Mutating a minibinder against a DUF2283 protein

The target is a DUF2283 domain-containing protein from a Solirubrobacterales bacterium.

Target sequence: MSVTVADIEFAQHHYDDRGDVLYLSVDGYDGHAPSPHADATPEGHGIEWDDKWRVIAMTLVNFKWLIERDGELRITWPDGHVTRDEPFRVLAAAA

Starting binder sequence: MTLEELLDIMRDKLLEYGKAEEIIDKILDELLEEHEEELKEIVENIKKNPLFKNKILILVKFIASLIDIGGDSIDSGKIIDFAKHFFGVNR

Backbone model:
Amino acid sequence: MSVTVADIEFAQHHYDDRGDVLYLSVDGYDGHAPSPHADATPEGHGIEWDDKWRVIAMTLVNFKWLIERDGELRITWPDGHVTRDEPFRVLAAAA
Amino acid sequence: MTLEELLDIMRDKLLEYGKAEEIIDKILDELLEEHEEELKEIVENIKKNPLFKNKILILVKFIASLIDIGGDSIDSGKIIDFAKHFFGVNR
């Protein structure tokens, strides 16, 4: 149900098998709505923030492909720090 | 904003991210040739609510990531399906 990634709690997750994209969002977020702030990581992952710069959604692209290649999913955050979250293999299996 | 302006923004950003001009032009030409109506709908949604413009970077980076793993063999339909998630054209 909820998923914690890099200490951020997401109430919803959805894997799009056609595109190989994992969508994560906070409670009440609509992924098709416009966003006050958005950026992408060097890996191509999308991050969306509200008007107070709190993360409200993530788009993890090439999700299963990267996990298969690397055994993990590397996220390089805008401040430069890197996370390598182990729970993504569980999310890929539960999708 | 016009469709040409959207494509110019996408092209400029992909060049900024270091992607080969020939690959960029091939992808953008295919998007325009095969998916013009979807691109026009994206432009119309940005006109209606300028906050959709903030998501252009996510789309461009997705294209860049596909180039990185697939080179010049990119399915433009995958790009359009991804874009529909972010610009209010896919319910």

All structures and binding effects here come from computation, and none has been measured.

The first variant changes binder Phe52 to Tyr. The phenylalanine, in helix 3, rests against target Ala33 and Pro34. Compared with the starting design, our initial reference, the prediction comes out better. Tyr52 keeps both contacts and adds a hydrogen bond to the backbone of target His32, so the hydroxyl probably anchors a ring that already fits this loop. This variant becomes the reference.

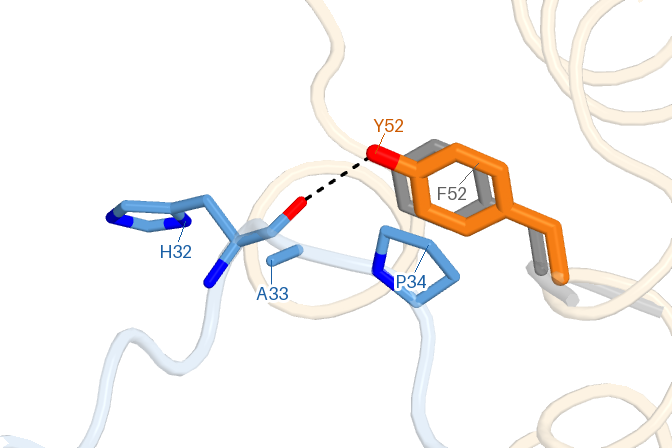
Phe52 to Tyr, with the old side chain in gray, the new one in orange, and target His32, Ala33 and Pro34 in blue. Each close-up shows one of several predicted models, with close polar atoms joined by dashes; the description keeps to bonds found in a majority of the models.

Next is Ile69 to Gln, further along helix 3, where isoleucine touches target Asn62 and Trp65. Once this mutation is made, the binder is predicted to grip more loosely than the reference. Gln69 still touches both and even hydrogen bonds to that asparagine, but the bond may not repay the loss of a hydrophobic partner for the tryptophan. Ile69 stays.

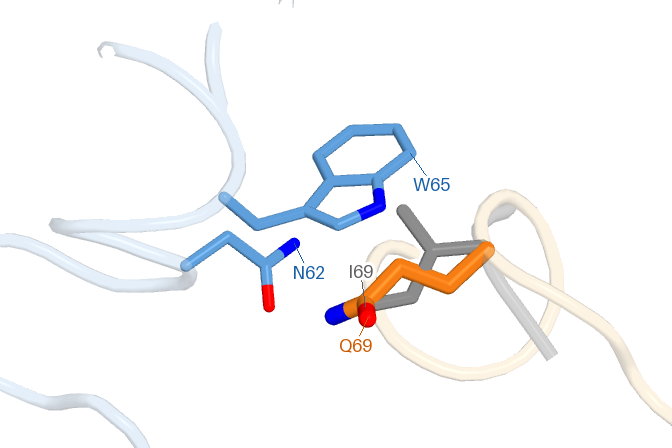
Ile69 to Gln, with target Asn62 and Trp65.

Lys61 to Ile and Phe82 to Tyr come together. Binder Lys61, in helix 3, lies against target Ala40 and Gly44, while Phe82, in helix 4, contacts target Val21, Tyr23 and Thr59. This variant loses a great deal of predicted affinity and is dropped. Ile61 touches target Ala40 and Val61. Tyr82 keeps target Tyr23 but leaves Val21 and Thr59, hydrogen bonding to Asp16 instead. The hydroxyl may draw the ring off its hydrophobic patch, though either mutation could be responsible.

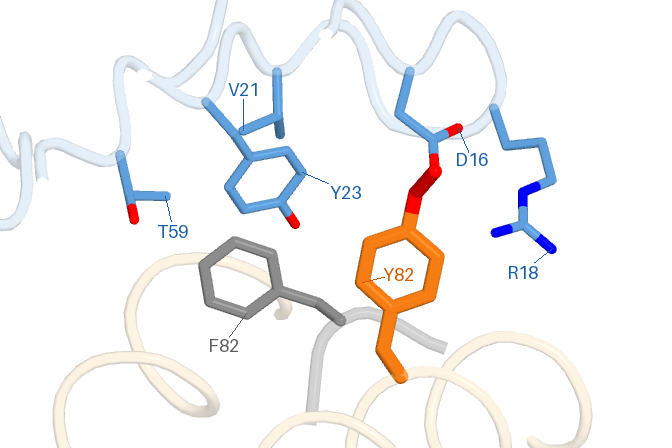
Phe82 to Tyr, with target Asp16, Arg18, Val21, Tyr23 and Thr59.

Asn49 to Asp alters a binder loop residue that touches target Pro34. For this variant, we'd expect binding to be far weaker than the reference's. No reliable bound arrangement emerges, so contacts can't explain the result. One guess is that extra negative charge here suits this acidic target poorly. Asn49 is retained.

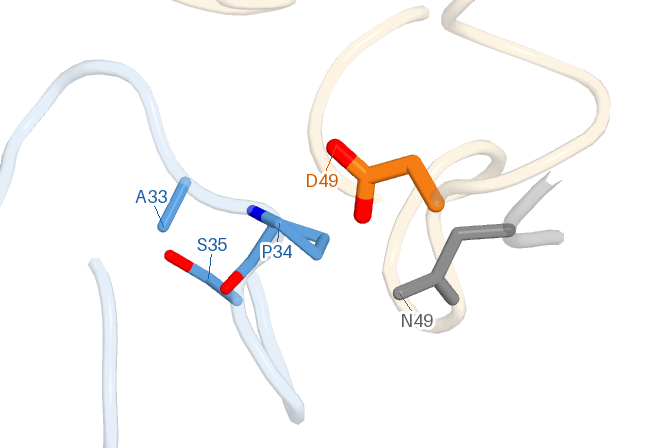
Asn49 to Asp, laid onto the earlier design's pose, with target Ala33, Pro34 and Ser35.

Another variant pairs Leu57 to Val with Lys78 to Arg. The leucine, in helix 3, meets target Asp39, and the lysine, in helix 4, leans on target Arg18. This mutant looks like an improvement in the prediction. Val57 keeps the same partner, while Arg78 sits against target Gly19 and hydrogen bonds to its backbone. Binder Lys55 loses contact with target Ser35. The new bond plausibly helps, but neither mutation is tested alone. Both join the reference.

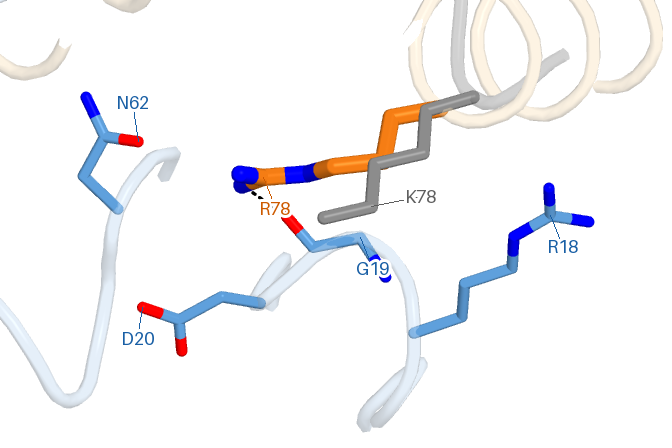
Lys78 to Arg, with target Arg18, Gly19, Asp20 and Asn62.

Tyr52 to Glu replaces the ring that lies on target Ala33 and Pro34 and bonds to the His32 backbone. When you put it into the binder, predicted affinity falls sharply. Glu52 only grazes the loop. Binder Lys55 also loses its hydrogen bond to target Ala33 and its salt bridge to target Glu48, and binder Ile58 parts from that glutamate too. The ring seems to hold its neighbors' contacts in place, and Tyr52 stays.

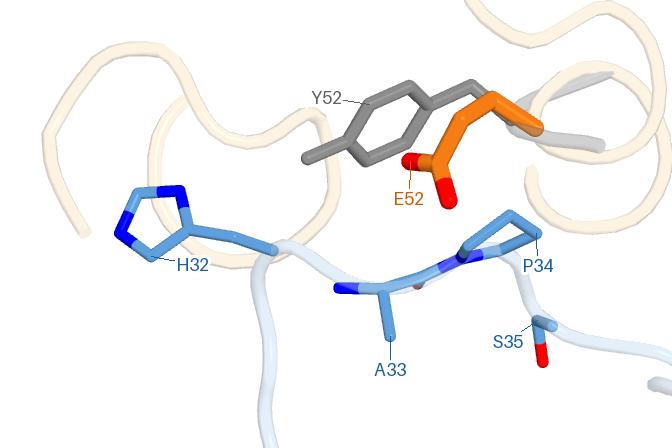
Tyr52 to Glu, with target His32, Ala33, Pro34 and Ser35.

Phe62 to Leu changes a helix 3 residue that covers target Val21 and Val61. Against the reference, the computed result is far worse. Leu62 reaches only target Val61. In addition, binder Phe82 loses target Val21, and binder Ser65 loses its hydrogen bond to target Asn62. Leucine is hydrophobic but probably too small to span both valines, so the reference keeps Phe62.

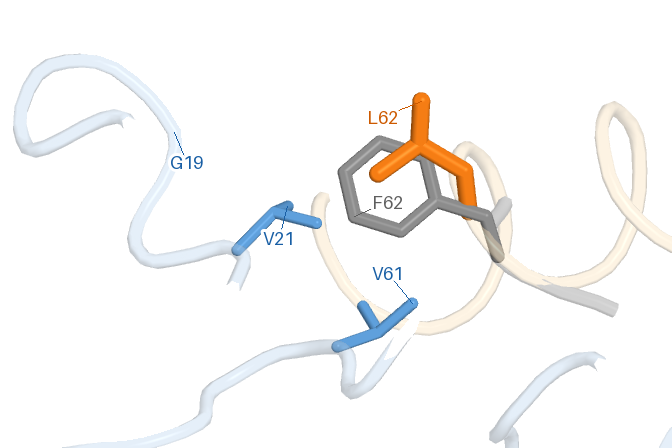
Phe62 to Leu, with target Gly19, Val21 and Val61.

Lys61 to Asp reverses the charge on the side chain lying along target Ala40 and Gly44. With that change, the binder should grip much more loosely, according to the prediction. Asp61 retains both contacts, and binder Leu51 and Lys55 even pick up target Pro36 and Ser35, respectively, so the contacts don't explain it. With target Asp39 and Glu43 in the same stretch, electrostatics is a reasonable suspect. Lys61 remains.

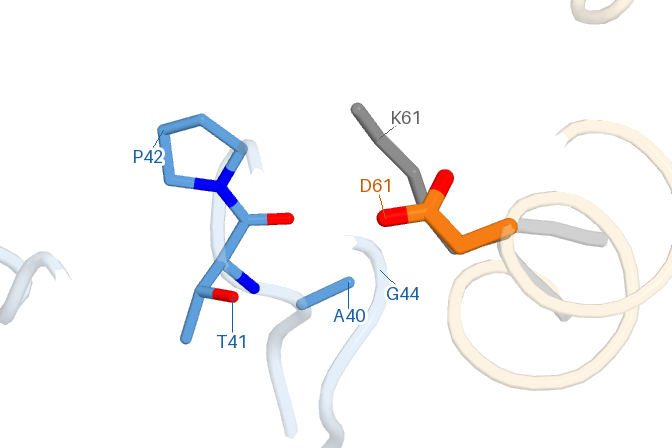
Lys61 to Asp, with target Ala40, Thr41, Pro42 and Gly44.

Asn54 to Val and Lys55 to Phe alter neighbors in helix 3. The asparagine hydrogen bonds to the backbone of target Ser35 and Pro36. The lysine does the same with target Gly31 and Ala33, touches Pro34 and forms the salt bridge to Glu48. The double variant loses much of its predicted affinity and has no dependable placement on the target. Neither new side chain can hydrogen bond, which likely matters, although their effects can't be separated here. Neither is kept.

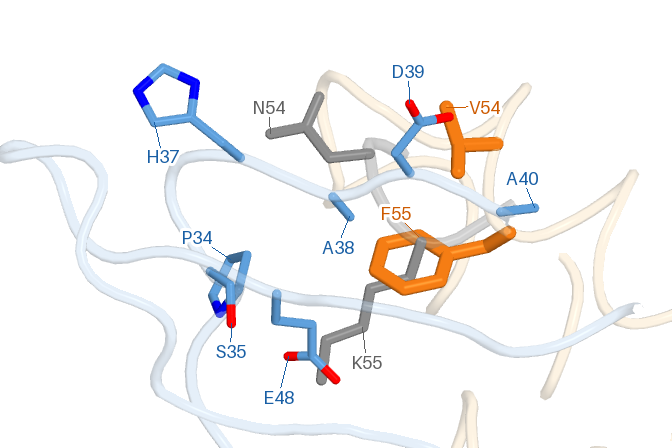
Lys55 to Phe and Asn54 to Val, with target Pro34, Ser35, His37, Ala38, Asp39, Ala40 and Glu48.

Leu66 to Val shortens a helix 3 side chain that just brushes target Asn62. We'd expect binding on par with the reference's. Val66 is equally peripheral, and target Asn62 trades its hydrogen bond with binder Ser65 for one with binder Arg78. Little seems to depend on this side chain, and the reference keeps Leu66.

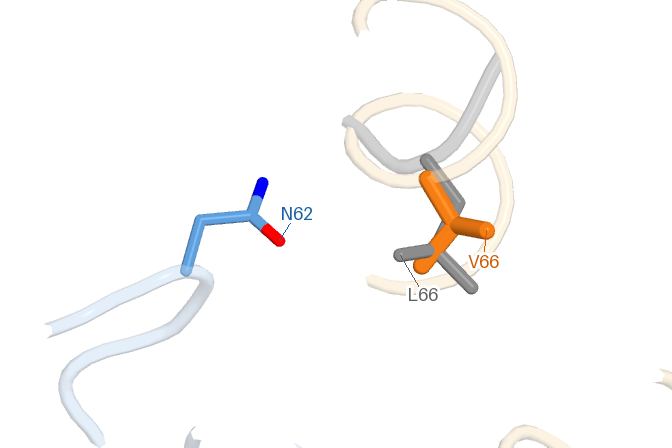
Leu66 to Val, with target Asn62.

His85 to Tyr is in helix 4, where the histidine contacts target Tyr23 and His32 and bonds to the latter through its own backbone. As modelled, this one looks like a step forward. Tyr85 keeps both contacts without the backbone bond. Binder Arg78 gains a hydrogen bond to target Asn62, while binder Phe82 loses target Val61 and binder Phe86 slips away from target Tyr23 and Thr59. The larger ring may fit its aromatic neighbors better, though these mixed changes give no clear explanation. Tyr85 is carried forward.

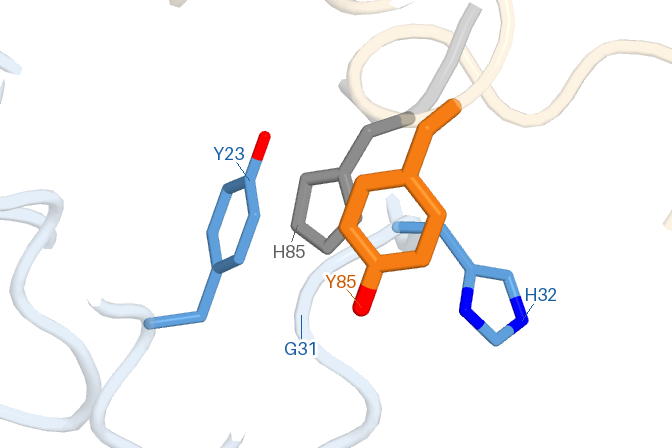
His85 to Tyr, with target Tyr23, Gly31 and His32.

Tyr52 to Val with Phe62 to Leu changes the ring at target His32, Ala33 and Pro34 along with the ring over target Val21 and Val61. Put both in, and computed affinity drops steeply, with no convincing bound structure. Leu62 was already very costly alone, so Val52's share is unknown, but losing two aromatic anchors probably leaves helix 3 poorly seated. The reference is unchanged.

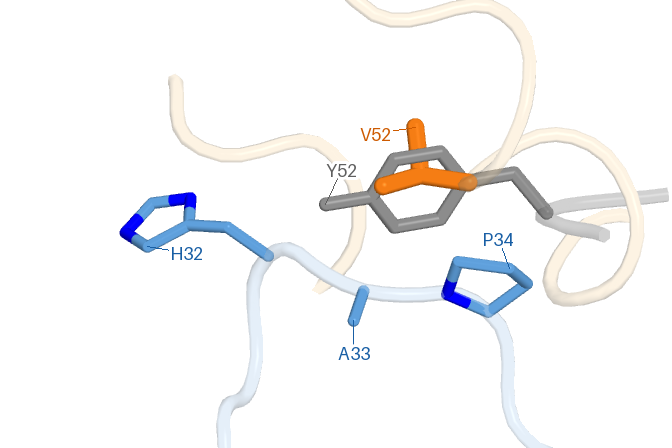
Tyr52 to Val, with target His32, Ala33 and Pro34.

Asp81 to Glu lengthens a helix 4 residue that forms a salt bridge with target Arg18. The prediction is worse than for the reference. Glu81 keeps the bridge and lies against the arginine, but its charge now approaches target Asp16, and binder Arg78 loses its bond to target Asn62. The extra reach likely brings repulsion, and Asp81 stays.

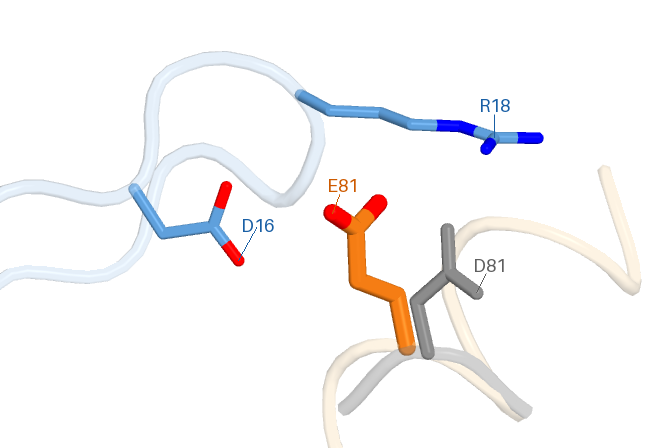
Asp81 to Glu, with target Asp16 and Arg18.

Tyr52 to Glu now comes with Val57 to Met. The tyrosine engages target His32, Ala33 and Pro34, and the valine touches target Asp39. Once both are made, the predicted grip is far looser than the reference's, and the binder can't be placed with any certainty. Glu52 alone was very damaging and could account for this, which leaves Met57 unjudged. Both are discarded.

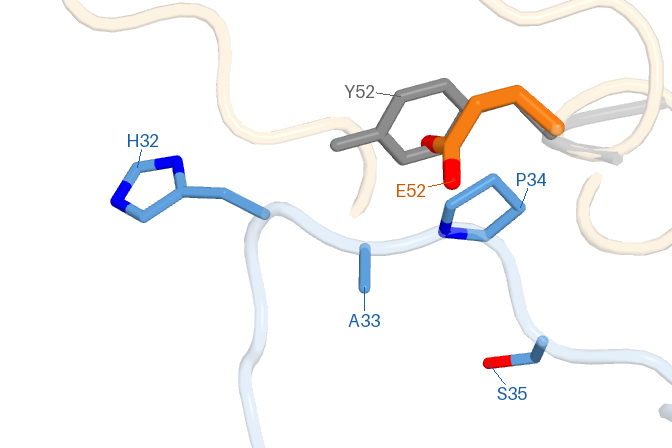
Tyr52 to Glu, with target His32, Ala33, Pro34 and Ser35.

Lys55 to Leu replaces the side chain that bonds to the backbone of target Gly31 and Ala33, touches Pro34 and Ser35, and pairs with Glu48. This variant suffers a large loss of predicted affinity and yields no trustworthy complex. Leucine offers hydrocarbon but no charged amine, suggesting that the polar contacts are what count, in line with the earlier variant containing Phe55. Lys55 is retained.

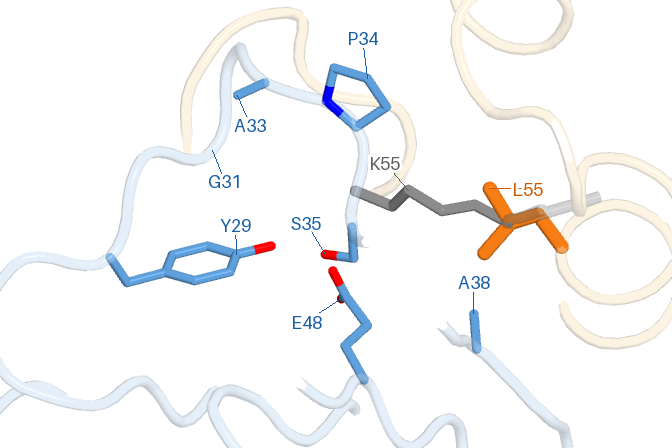
Lys55 to Leu, with target Tyr29, Gly31, Ala33, Pro34, Ser35, Ala38 and Glu48.

Phe86 to His changes a helix 4 ring that, in this reference, only skims target Tyr23, Gly31, His32, Glu48 and Thr59. Here we'd expect much stronger binding. His86 settles against target Thr59 and hydrogen bonds to it. Binder Phe82 regains target Val61, and binder Tyr85 adds contact with target Gly31 and a backbone bond to target His32, although binder Arg78 loses its bond to target Asn62. A smaller, polar ring probably suits the threonine hydroxyl and lets its neighbors settle. His86 is kept.

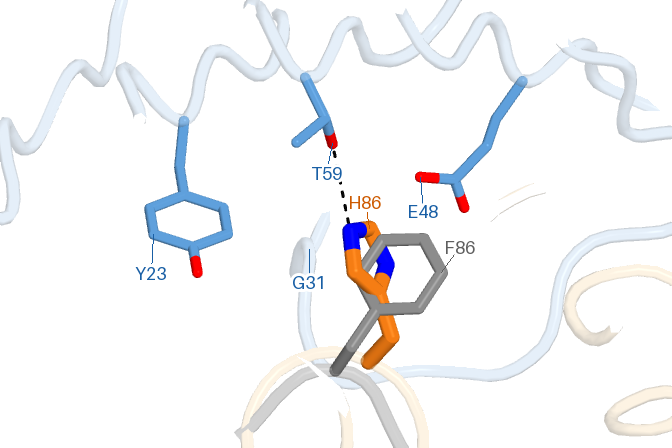
Phe86 to His, with target Tyr23, Gly31, Glu48 and Thr59.

That variant is the best overall and is predicted to bind far better than the start. It carries Phe52 to Tyr, Leu57 to Val, Lys78 to Arg, His85 to Tyr and Phe86 to His.

Final binder sequence: MTLEELLDIMRDKLLEYGKAEEIIDKILDELLEEHEEELKEIVENIKKNPLYKNKIVILVKFIASLIDIGGDSIDSGRIIDFAKYHFGVNR

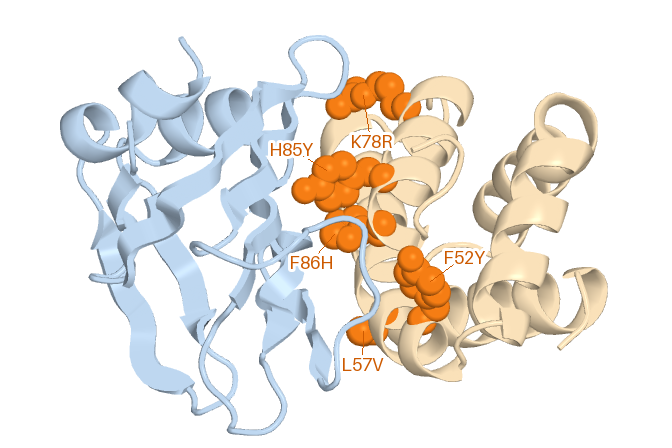
The final complex, with the target in pale blue, the binder in pale orange and the side chains that differ from the start as orange spheres.

The predictions favor a binder whose helix 3 holds the target loop from Gly31 to Pro36 with both shape and backbone hydrogen bonds. On the binder, that means tyrosine at 52, a hydrogen bonding residue such as Asn54, and Lys55 reaching target Glu48. They also favor binder Phe62 and Phe82 over the target's Val21 and Val61, and a hydrophobic Ile69 beside target Trp65. Elsewhere in helix 4, they prefer tyrosine at 85 and, alongside it, histidine at 86 to bond with target Thr59. Binder Val57 and Arg78 are supported only as a pair, while position 66 accepts leucine or valine.

The predictions argue against removing the rings at binder positions 52 and 62, making 55 hydrophobic, placing acids at 49, 52 or 61, or lengthening the acid at 81. They favor a new hydrogen bond when it comes without sacrificing a well-seated hydrophobic contact.